Minibinder design notes: a cyclophilin-like domain from Reinekea blandensis

Target, cyclophilin-like domain-containing protein (possibly one domain of it): MRRPLPIFALAVSLLLAASAWTQETLVMTQPQHLLLQFDGQEIAIELDESATVDSLLAALPLTLTFEDYAGKEKIAHPDIQWDTADAPAGYDPSVGDLTVFAPWGNLALFYGEQSYARGLVYLGKIVRGADQVSTLDQVAQVTLVLAP
Starting design, a 94-residue minibinder: DDDYDKVEVSLDDEVVIDMPANTKLIVDLDGTEATLDYDEDDTEIKAVPVTNDDGIDLVAFLEDGKVIFTLPTIGGNANLGEDELVPVYFRIEQ

Backbone model:
Amino acid sequence: MRRPLPIFALAVSLLLAASAWTQETLVMTQPQHLLLQFDGQEIAIELDESATVDSLLAALPLTLTFEDYAGKEKIAHPDIQWDTADAPAGYDPSVGDLTVFAPWGNLALFYGEQSYARGLVYLGKIVRGADQVSTLDQVAQVTLVLAP
Amino acid sequence: DDDYDKVEVSLDDEVVIDMPANTKLIVDLDGTEATLDYDEDDTEIKAVPVTNDDGIDLVAFLEDGKVIFTLPTIGGNANLGEDELVPVYFRIEQ
Repeated sequence: MRRPLPIFALAVSLLLAASAWTQETLVMTQPQHLLLQFDGQEIAIELDESATVDSLLAALPLTLTFEDYAGKEKIAHPDIQWDTADAPAGYDPSVGDLTVFAPWGNLALFYGEQSYARGLVYLGKIVRGADQVSTLDQVAQVTLVLAP
Repeated sequence: DDDYDKVEVSLDDEVVIDMPANTKLIVDLDGTEATLDYDEDDTEIKAVPVTNDDGIDLVAFLEDGKVIFTLPTIGGNANLGEDELVPVYFRIEQ
């Protein structure tokens, strides 16, 4: 009796993409939006999720005066005690970014280019009304509120 | 010679010095003094601002056992010349 012995020395690498999905329930909170309201205009800023942003949220609503700085940013000086414990040491801002400068606690909304700055903390970015940033320092008061 | 060291800071030039843990920095900006304690347990952004009578703003940041002297472009320094050197006097004590 002959025995057929087909021996396959193939290392079959089966890449099974059918892992059991560990269902992490992603509880997606809606991004919160900060509204800057002035003279019938509105700027909308999508806020990040951080302890530093929570410091801002706890102080809303605010009424602030903005001023221009160096043709690159509009700044305001809220009376907020900022929580920066988990913030990076600095940040390289993009045009349209809302930030806080930790040493003085001032808000800075960038409309020009700026290099990395130590002590800057990102809060969010403009998603609507970027063309209105240039007028922020031309009004006596800007109201900051959380969007409904 | 006195107890203070001197550095010269400009808008584009940070100046970095070493700072031992558990010491105190004393900064003098044209007669206006500020202090910064190095507590090695800190997790916050640790900095001390000082503004002199001429309205020049200086910040001393503490990072990883170093003090970084900066003239920030955010706030009051918009009127400094690009090449203007600001003398900063400091000492470190226990």

No laboratory measurements stand behind this page: structures and binding outcomes alike are computational predictions.

The site on the target combines an aromatic, mostly nonpolar surface with a few polar and charged spots. Tyr69, Phe101, Trp104 and Phe110 supply the aromatic side chains. A loop running from Thr84 to Ala89 offers small residues, Arg118 carries a positive charge, and Glu73 and Asn106 can form hydrogen bonds. In the starting model, the binder approaches with three regions: a loop at residues 44 and 45, neighbouring strands that include residues 49 and 57 to 63, and a second loop at residues 72 to 78. Binder Glu14 and Glu63 both form salt bridges with target Arg118. Each design below is compared with the reference, meaning the best design so far.

1. The first design carries A78M. Binder Ala78 sits in the second loop, where its small side chain packs against target Tyr69. Swapping in A78M is predicted to leave an equally good binder of the target, so the starting design remains the reference. Met78 packs against target Ala70 instead of Tyr69. Nearby, binder Ile74 gains contacts with target Gln114 and Ala117, while binder Glu44 loses its hydrogen bonds to target Thr84. One possible reading is that these gains and losses offset each other.

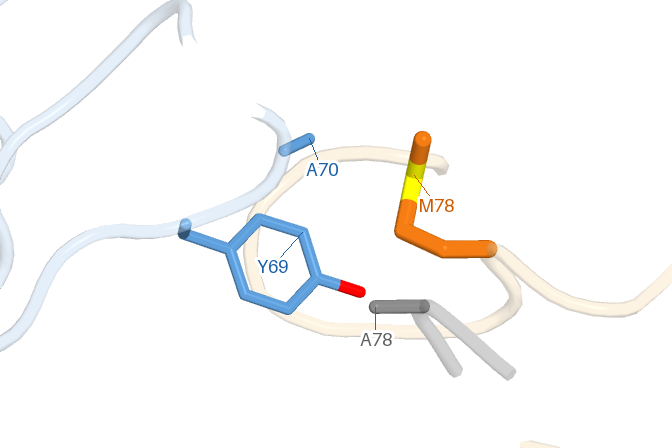
A78M in close-up, with target residues Tyr69 and Ala70. Each close-up shows one of several predicted models, with close polar atoms joined by dashes; the text goes by what most predictions agree on, which may be fewer bonds.

2. This design joins I45P/G75A. Binder Ile45, in the first loop, packs against target Thr84 and Ala102; binder Gly75, in the second, makes only slight contact with target Tyr69. Entry for the I45P/G75A variant, predicted verdict: equivalent binder. The reference stays as it is. Pro45 now packs against target Ala85, and Ala75 has only marginal contact with Tyr69, Phe101 and Trp104. Neither mutation is tested alone, so opposing effects could be hidden. Glu44 again loses its hydrogen bonds to Thr84, with no clear cost in the prediction.

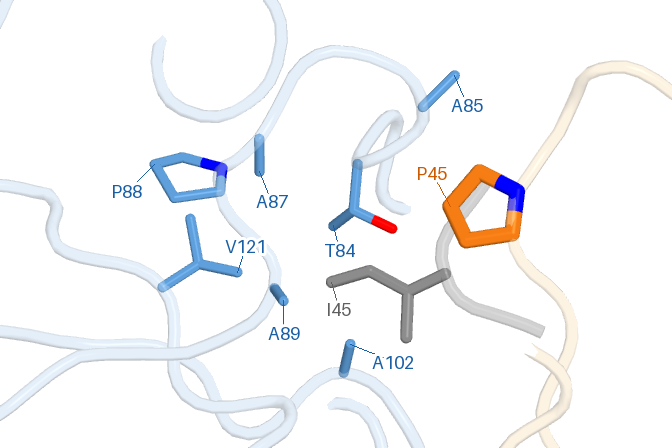
I45P in close-up, with target residues Thr84, Ala85, Ala87, Pro88, Ala89, Ala102 and Val121.

3. Here the mutation is D57L. Binder Asp57 lies on a strand and packs against target Trp104. Against the target, the D57L variant is predicted to perform on par with the reference, which is kept. Leu57 still packs against Trp104, but other contacts shift: binder Phe61 loses target Phe101, and binder Pro72 loses Trp104. A nonpolar side chain beside tryptophan looks sensible on paper, yet any benefit may be cancelled by those losses.

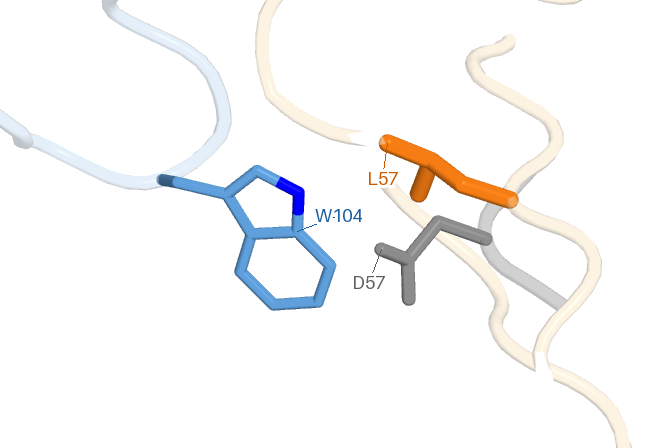
D57L in close-up, with target residue Trp104.

4. This design carries G75S. Binder Gly75 has no side chain with which to use the polar groups near it, and it only grazes target Tyr69. Model output for G75S: improved predicted binding to the target. The mutation is carried forward, and this design becomes the reference. Ser75 hydrogen-bonds to target Glu73 and Asn106, its backbone also hydrogen-bonds to Glu73, and it packs against Trp104. The likely reason is that a small hydroxyl side chain suits this polar spot. The Glu44 hydrogen bonds to Thr84 disappear here too, so they do not seem decisive.

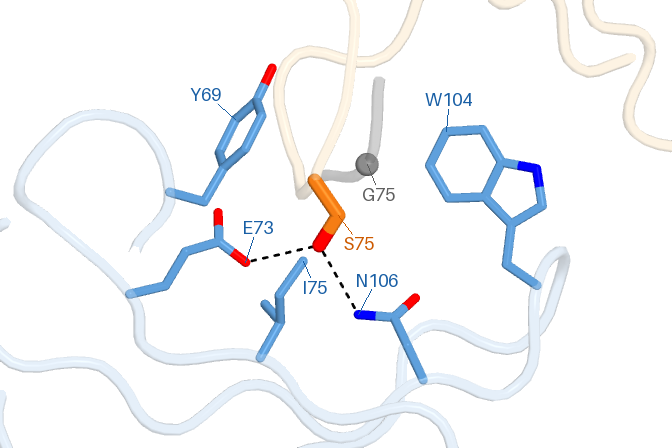
G75S in close-up, with target residues Tyr69, Glu73, Ile75, Trp104 and Asn106.

5. Two neighbours in the first loop change together: E44G/I45L. In the reference, binder Glu44 packs against target Ala85, while Ile45 has only loose contact with Thr84, Ala87, Pro88 and Ala89. Quick pass on E44G/I45L: the pair seems to help predicted binding. Both mutations are carried forward in the new reference. Leu45 packs against target Thr84, Ala87 and Ala89, and its backbone hydrogen-bonds to Thr84; Gly44 makes little contact. A nonpolar leucine probably suits this largely nonpolar patch, but the glycine may also contribute, and the two are not separated.

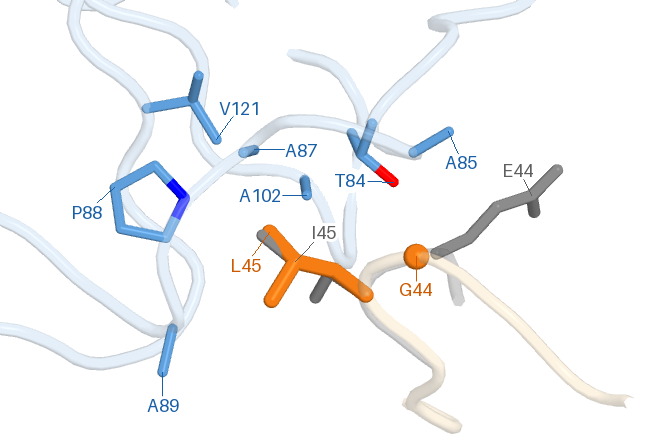
E44G/I45L in close-up, with target residues Thr84, Ala85, Ala87, Pro88, Ala89, Ala102 and Val121.

6. The mutation is I74V, in the second loop. Binder Ile74 packs against target Phe101, Phe110, Gln114, Ala117 and Leu120. Tagged I74V, the binder is now predicted to bind the target more readily, so the mutation is kept and the reference moves on. Val74 touches the same five residues with a slightly smaller side chain. Elsewhere, Leu45 gains contacts with target Ala102 and Gly119. Valine evidently remains compatible with this nonpolar pocket in the model, but the contacts do not clearly explain why it ranks above isoleucine.

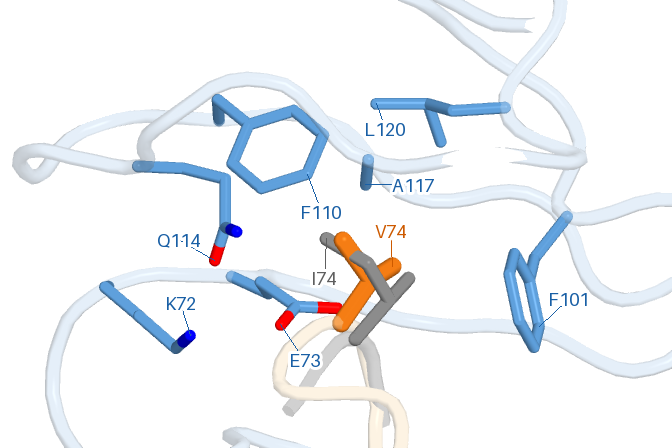
I74V in close-up, with target residues Lys72, Glu73, Phe101, Phe110, Gln114, Ala117 and Leu120.

7. Strand position 57 returns with D57E, which keeps the negative charge and lengthens the side chain. Binder Asp57 packs against target Trp104. Swapping in D57E is predicted to leave a weaker binder of the target, and the reference keeps Asp57. Glu57 packs against Trp104 as well, with no other listed contact changing, so the contacts give no explanation for the drop.

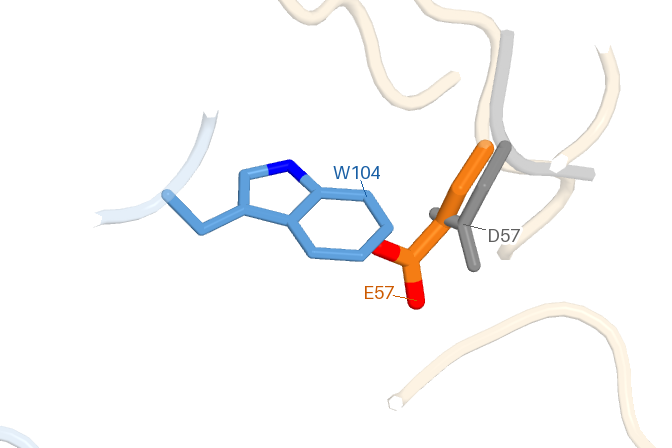
D57E in close-up, with target residue Trp104.

8. The next mutation at the same position is D57T, replacing the charged side chain with a small, uncharged polar one. Asp57 still packs against target Trp104 in the reference. Entry for the D57T variant, predicted verdict: impaired binder. The reference is unchanged. Thr57 keeps the Trp104 contact, but binder Val59 loses target Phe101 and binder Ser75 loses its packing on Trp104. The weaker packing nearby may account for part of the result.

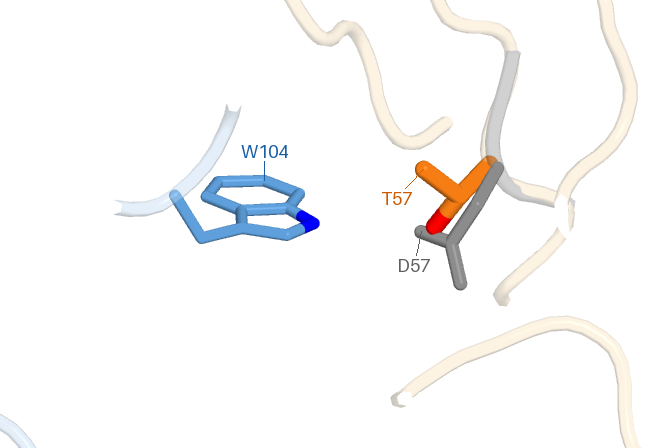
D57T in close-up, with target residue Trp104.

9. This design tests F61M, further along the same strand. Binder Phe61 packs against target Pro103, Arg118 and Gly119. Against the target, the F61M variant is predicted to perform on par with the reference, which stays in place. Met61 keeps Arg118 and Gly119 but gives up Pro103. Both side chains are large and nonpolar, which may be why the exchange is tolerated; an aromatic ring does not appear essential here.

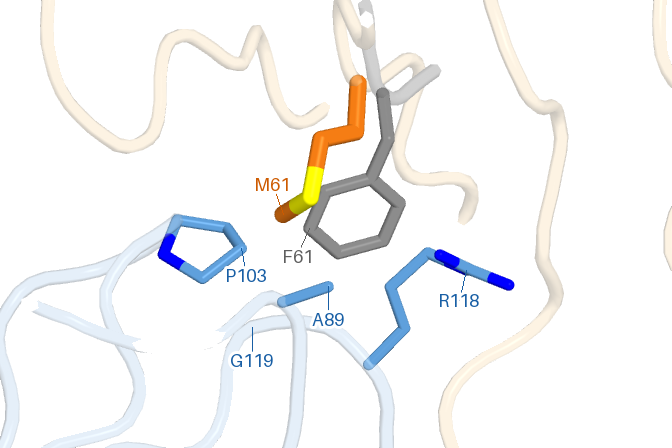
F61M in close-up, with target residues Ala89, Pro103, Arg118 and Gly119.

10. The mutation is V59Y, at a strand position where binder Val59 packs against target Phe101 and Pro103. Model output for V59Y: severely impaired predicted binding to the target. The reference keeps valine. Tyr59 retains both contacts and adds packing and a hydrogen bond to Trp104, yet Asp57 and Ser75 both lose their packing on that tryptophan, and Leu45 loses target Ala87. The larger side chain probably displaces its neighbours, so its own new contacts do not make up for theirs.

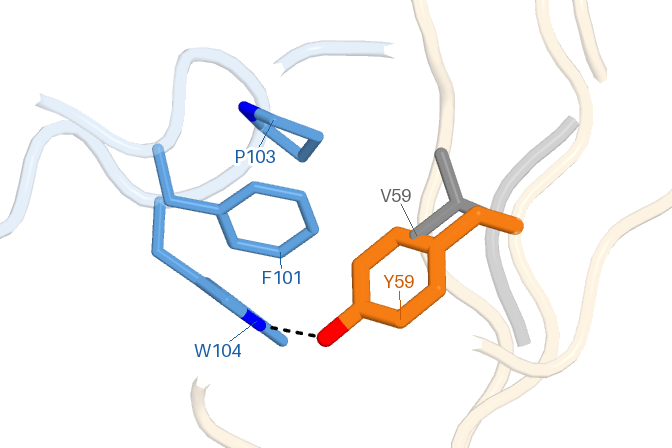
V59Y in close-up, with target residues Phe101, Pro103 and Trp104.

11. Two mutations come together in D57I/G76I. Binder Asp57 packs against target Trp104, while the backbone of binder Gly76, in the second loop, hydrogen-bonds to target Tyr69. Quick pass on D57I/G76I: the pair seems to hurt predicted binding badly, and it is not carried forward. Ile57 still packs against Trp104. Ile76 keeps the backbone bond and adds contacts with Phe101 and Trp104, but Val59 loses Phe101, Leu45 loses Ala102, and binder Thr73 loses its hydrogen bond to Gln114. Added bulk may disturb the surrounding fit, though the share of each mutation is unknown.

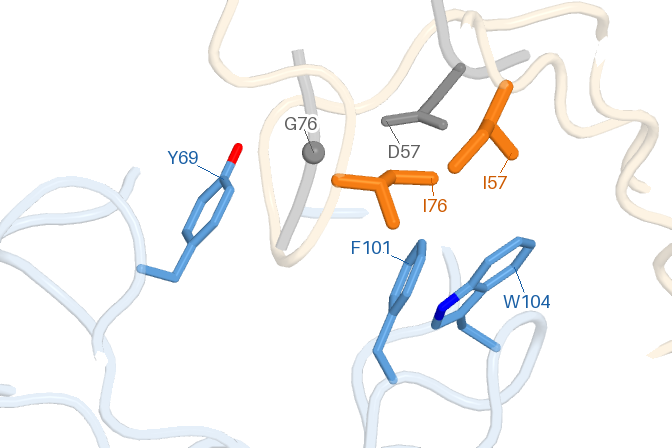
D57I/G76I in close-up, with target residues Tyr69, Phe101 and Trp104.

12. The mutation is A47V, on the strand following the first loop. Binder Ala47 packs against target Pro103. Tagged A47V, the binder is now predicted to bind the target less readily, and the reference retains alanine. Val47 still packs against Pro103, but nearby Leu45 loses its backbone hydrogen bond to Thr84 and its packing on Thr84 and Ala87. The extra bulk may unsettle the first loop.

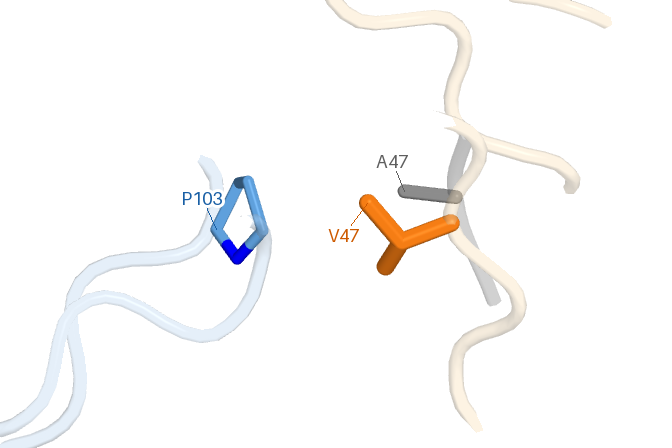
A47V in close-up, with target residue Pro103.

13. This design joins G44N/E63R. Binder Gly44 makes little contact with target Thr84 and Ala85, whereas binder Glu63, on a strand, forms a salt bridge with target Arg118. Swapping in G44N/E63R is predicted to leave a far weaker binder of the target, so the reference stands. The model gives no reliable placement for the variant, and new contacts cannot be read from it. Replacing a negative side chain with a positive one opposite Arg118 should turn attraction into repulsion, a likely contributor, but the effect of G44N is not isolated.

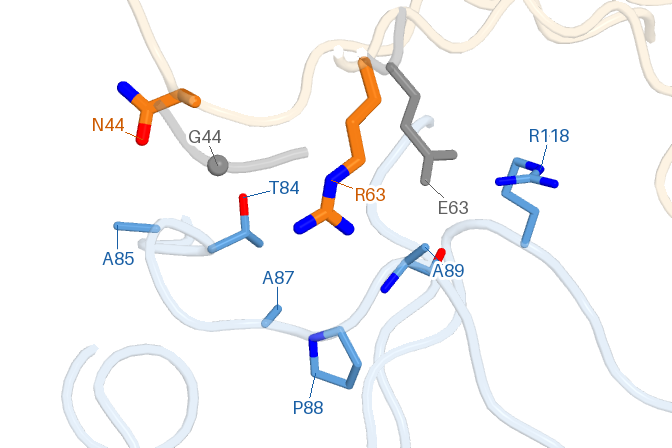
G44N/E63R in close-up, laid onto the earlier design's pose, with target residues Thr84, Ala85, Ala87, Pro88, Ala89 and Arg118.

14. The mutation is S75G, which restores the original glycine within the current reference. Binder Ser75 hydrogen-bonds to target Glu73 and Asn106 and packs against Trp104. Entry for the S75G variant, predicted verdict: impaired binder. Serine stays in the reference. Gly75 only brushes Tyr69 and Glu73, and Val74 loses its contact with Ala117. Loss of the serine hydroxyl and its hydrogen bonds is the likely cause, in agreement with the earlier G75S result.

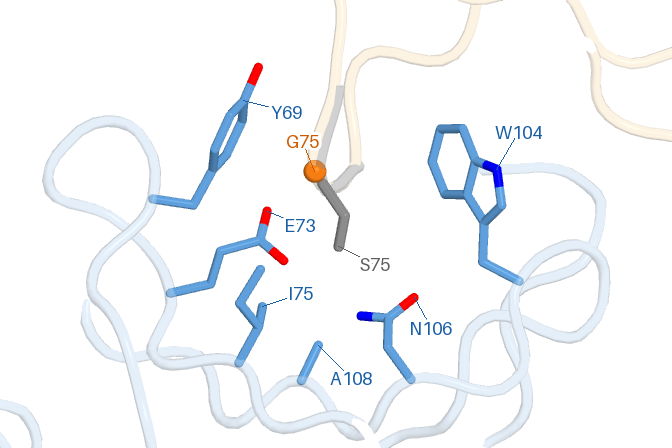
S75G in close-up, with target residues Tyr69, Glu73, Ile75, Trp104, Asn106 and Ala108.

15. Two second-loop mutations are combined in P72I/S75D. Binder Pro72 packs against target Phe101 and Trp104, and Ser75 makes its hydrogen bonds to Glu73 and Asn106. Against the target, the P72I/S75D variant is predicted to perform far worse than the reference, which is retained. Ile72 keeps both aromatic contacts. Asp75 keeps Asn106 and Trp104 but loses the hydrogen bonds to Glu73 and places a second negative charge near it. That repulsion is a plausible cause, although P72I cannot be ruled out.

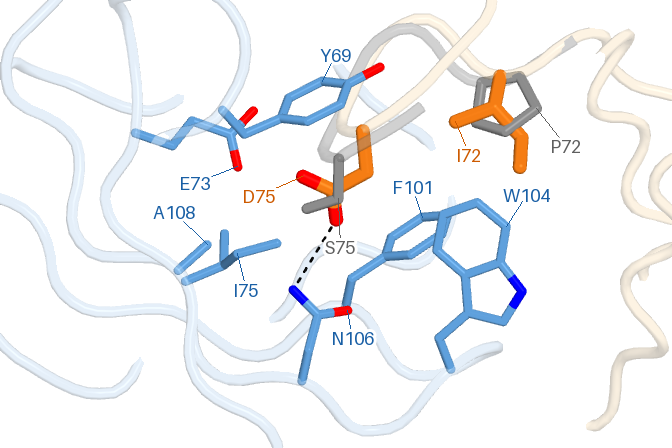
P72I/S75D in close-up, with target residues Tyr69, Glu73, Ile75, Phe101, Trp104, Asn106 and Ala108.

16. The mutation is S75F, placing a large aromatic side chain where binder Ser75 bonds to target Glu73 and Asn106. Model output for S75F: impaired predicted binding to the target. The reference keeps serine. Phe75 packs against target Ile75, His77, Phe101 and Trp104, but the hydrogen bonds to Glu73 and Asn106 are gone, as are the backbone bonds from binder Asn77 and Ala78 to Tyr69. The added nonpolar contact probably does not repay the lost polar ones.

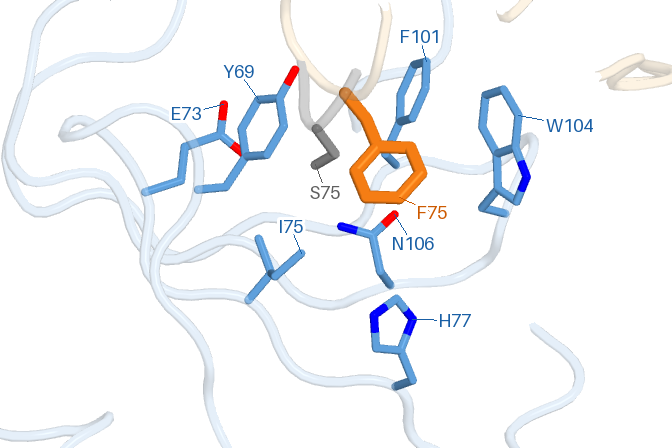
S75F in close-up, with target residues Tyr69, Glu73, Ile75, His77, Phe101, Trp104 and Asn106.

The overall best is the design reached with I74V. It differs from the start by E44G, I45L, I74V and G75S, and is predicted to be a far better binder than the starting design.

Final design: DDDYDKVEVSLDDEVVIDMPANTKLIVDLDGTEATLDYDEDDTGLKAVPVTNDDGIDLVAFLEDGKVIFTLPTVSGNANLGEDELVPVYFRIEQ

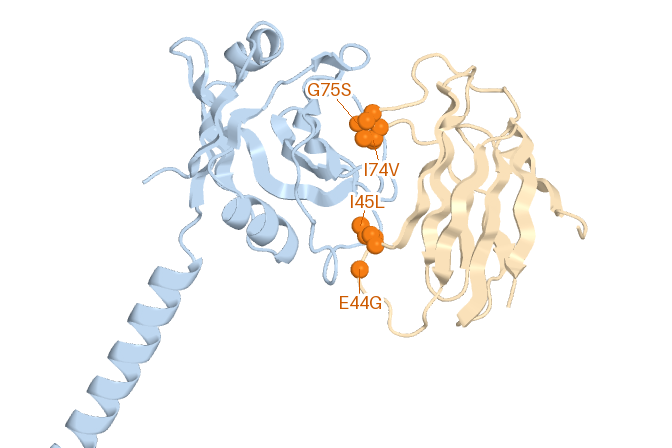
The whole final complex, with the target in pale blue, the binder in pale orange and the side chains that differ from the start as orange spheres.

What this target wants, as far as the predictions go, is a close nonpolar fit with polar groups in a few exact places. Binder position 75 gives the clearest lesson: a small hydroxyl side chain is favored, able to bond with target Glu73 and Asn106. Glycine ranks lower, phenylalanine gives up the bonds, and aspartate adds an unfavorable charge, though it was tried only alongside P72I.

Position 74 favors a compact nonpolar side chain against Phe101, Phe110 and Leu120, with valine ahead of isoleucine. Position 45 appears to favor leucine beside the target's Thr84 to Ala89 loop, with the caveat that it arrived together with Gly44. At 47 and 59, the small alanine and valine are favored over the bulkier replacements tried. Position 61 accepts either phenylalanine or methionine.

Position 57 is harder to read: leucine matched aspartate in the starting design, while glutamate and threonine ranked lower in the later reference, so contact with Trp104 alone is a poor guide. Negative side chains at 14 and 63 suit Arg118, and a positive one at 63 is best avoided, even though its test included a second mutation. More generally, the predictions favor checking what neighbouring residues lose before counting what a new side chain gains.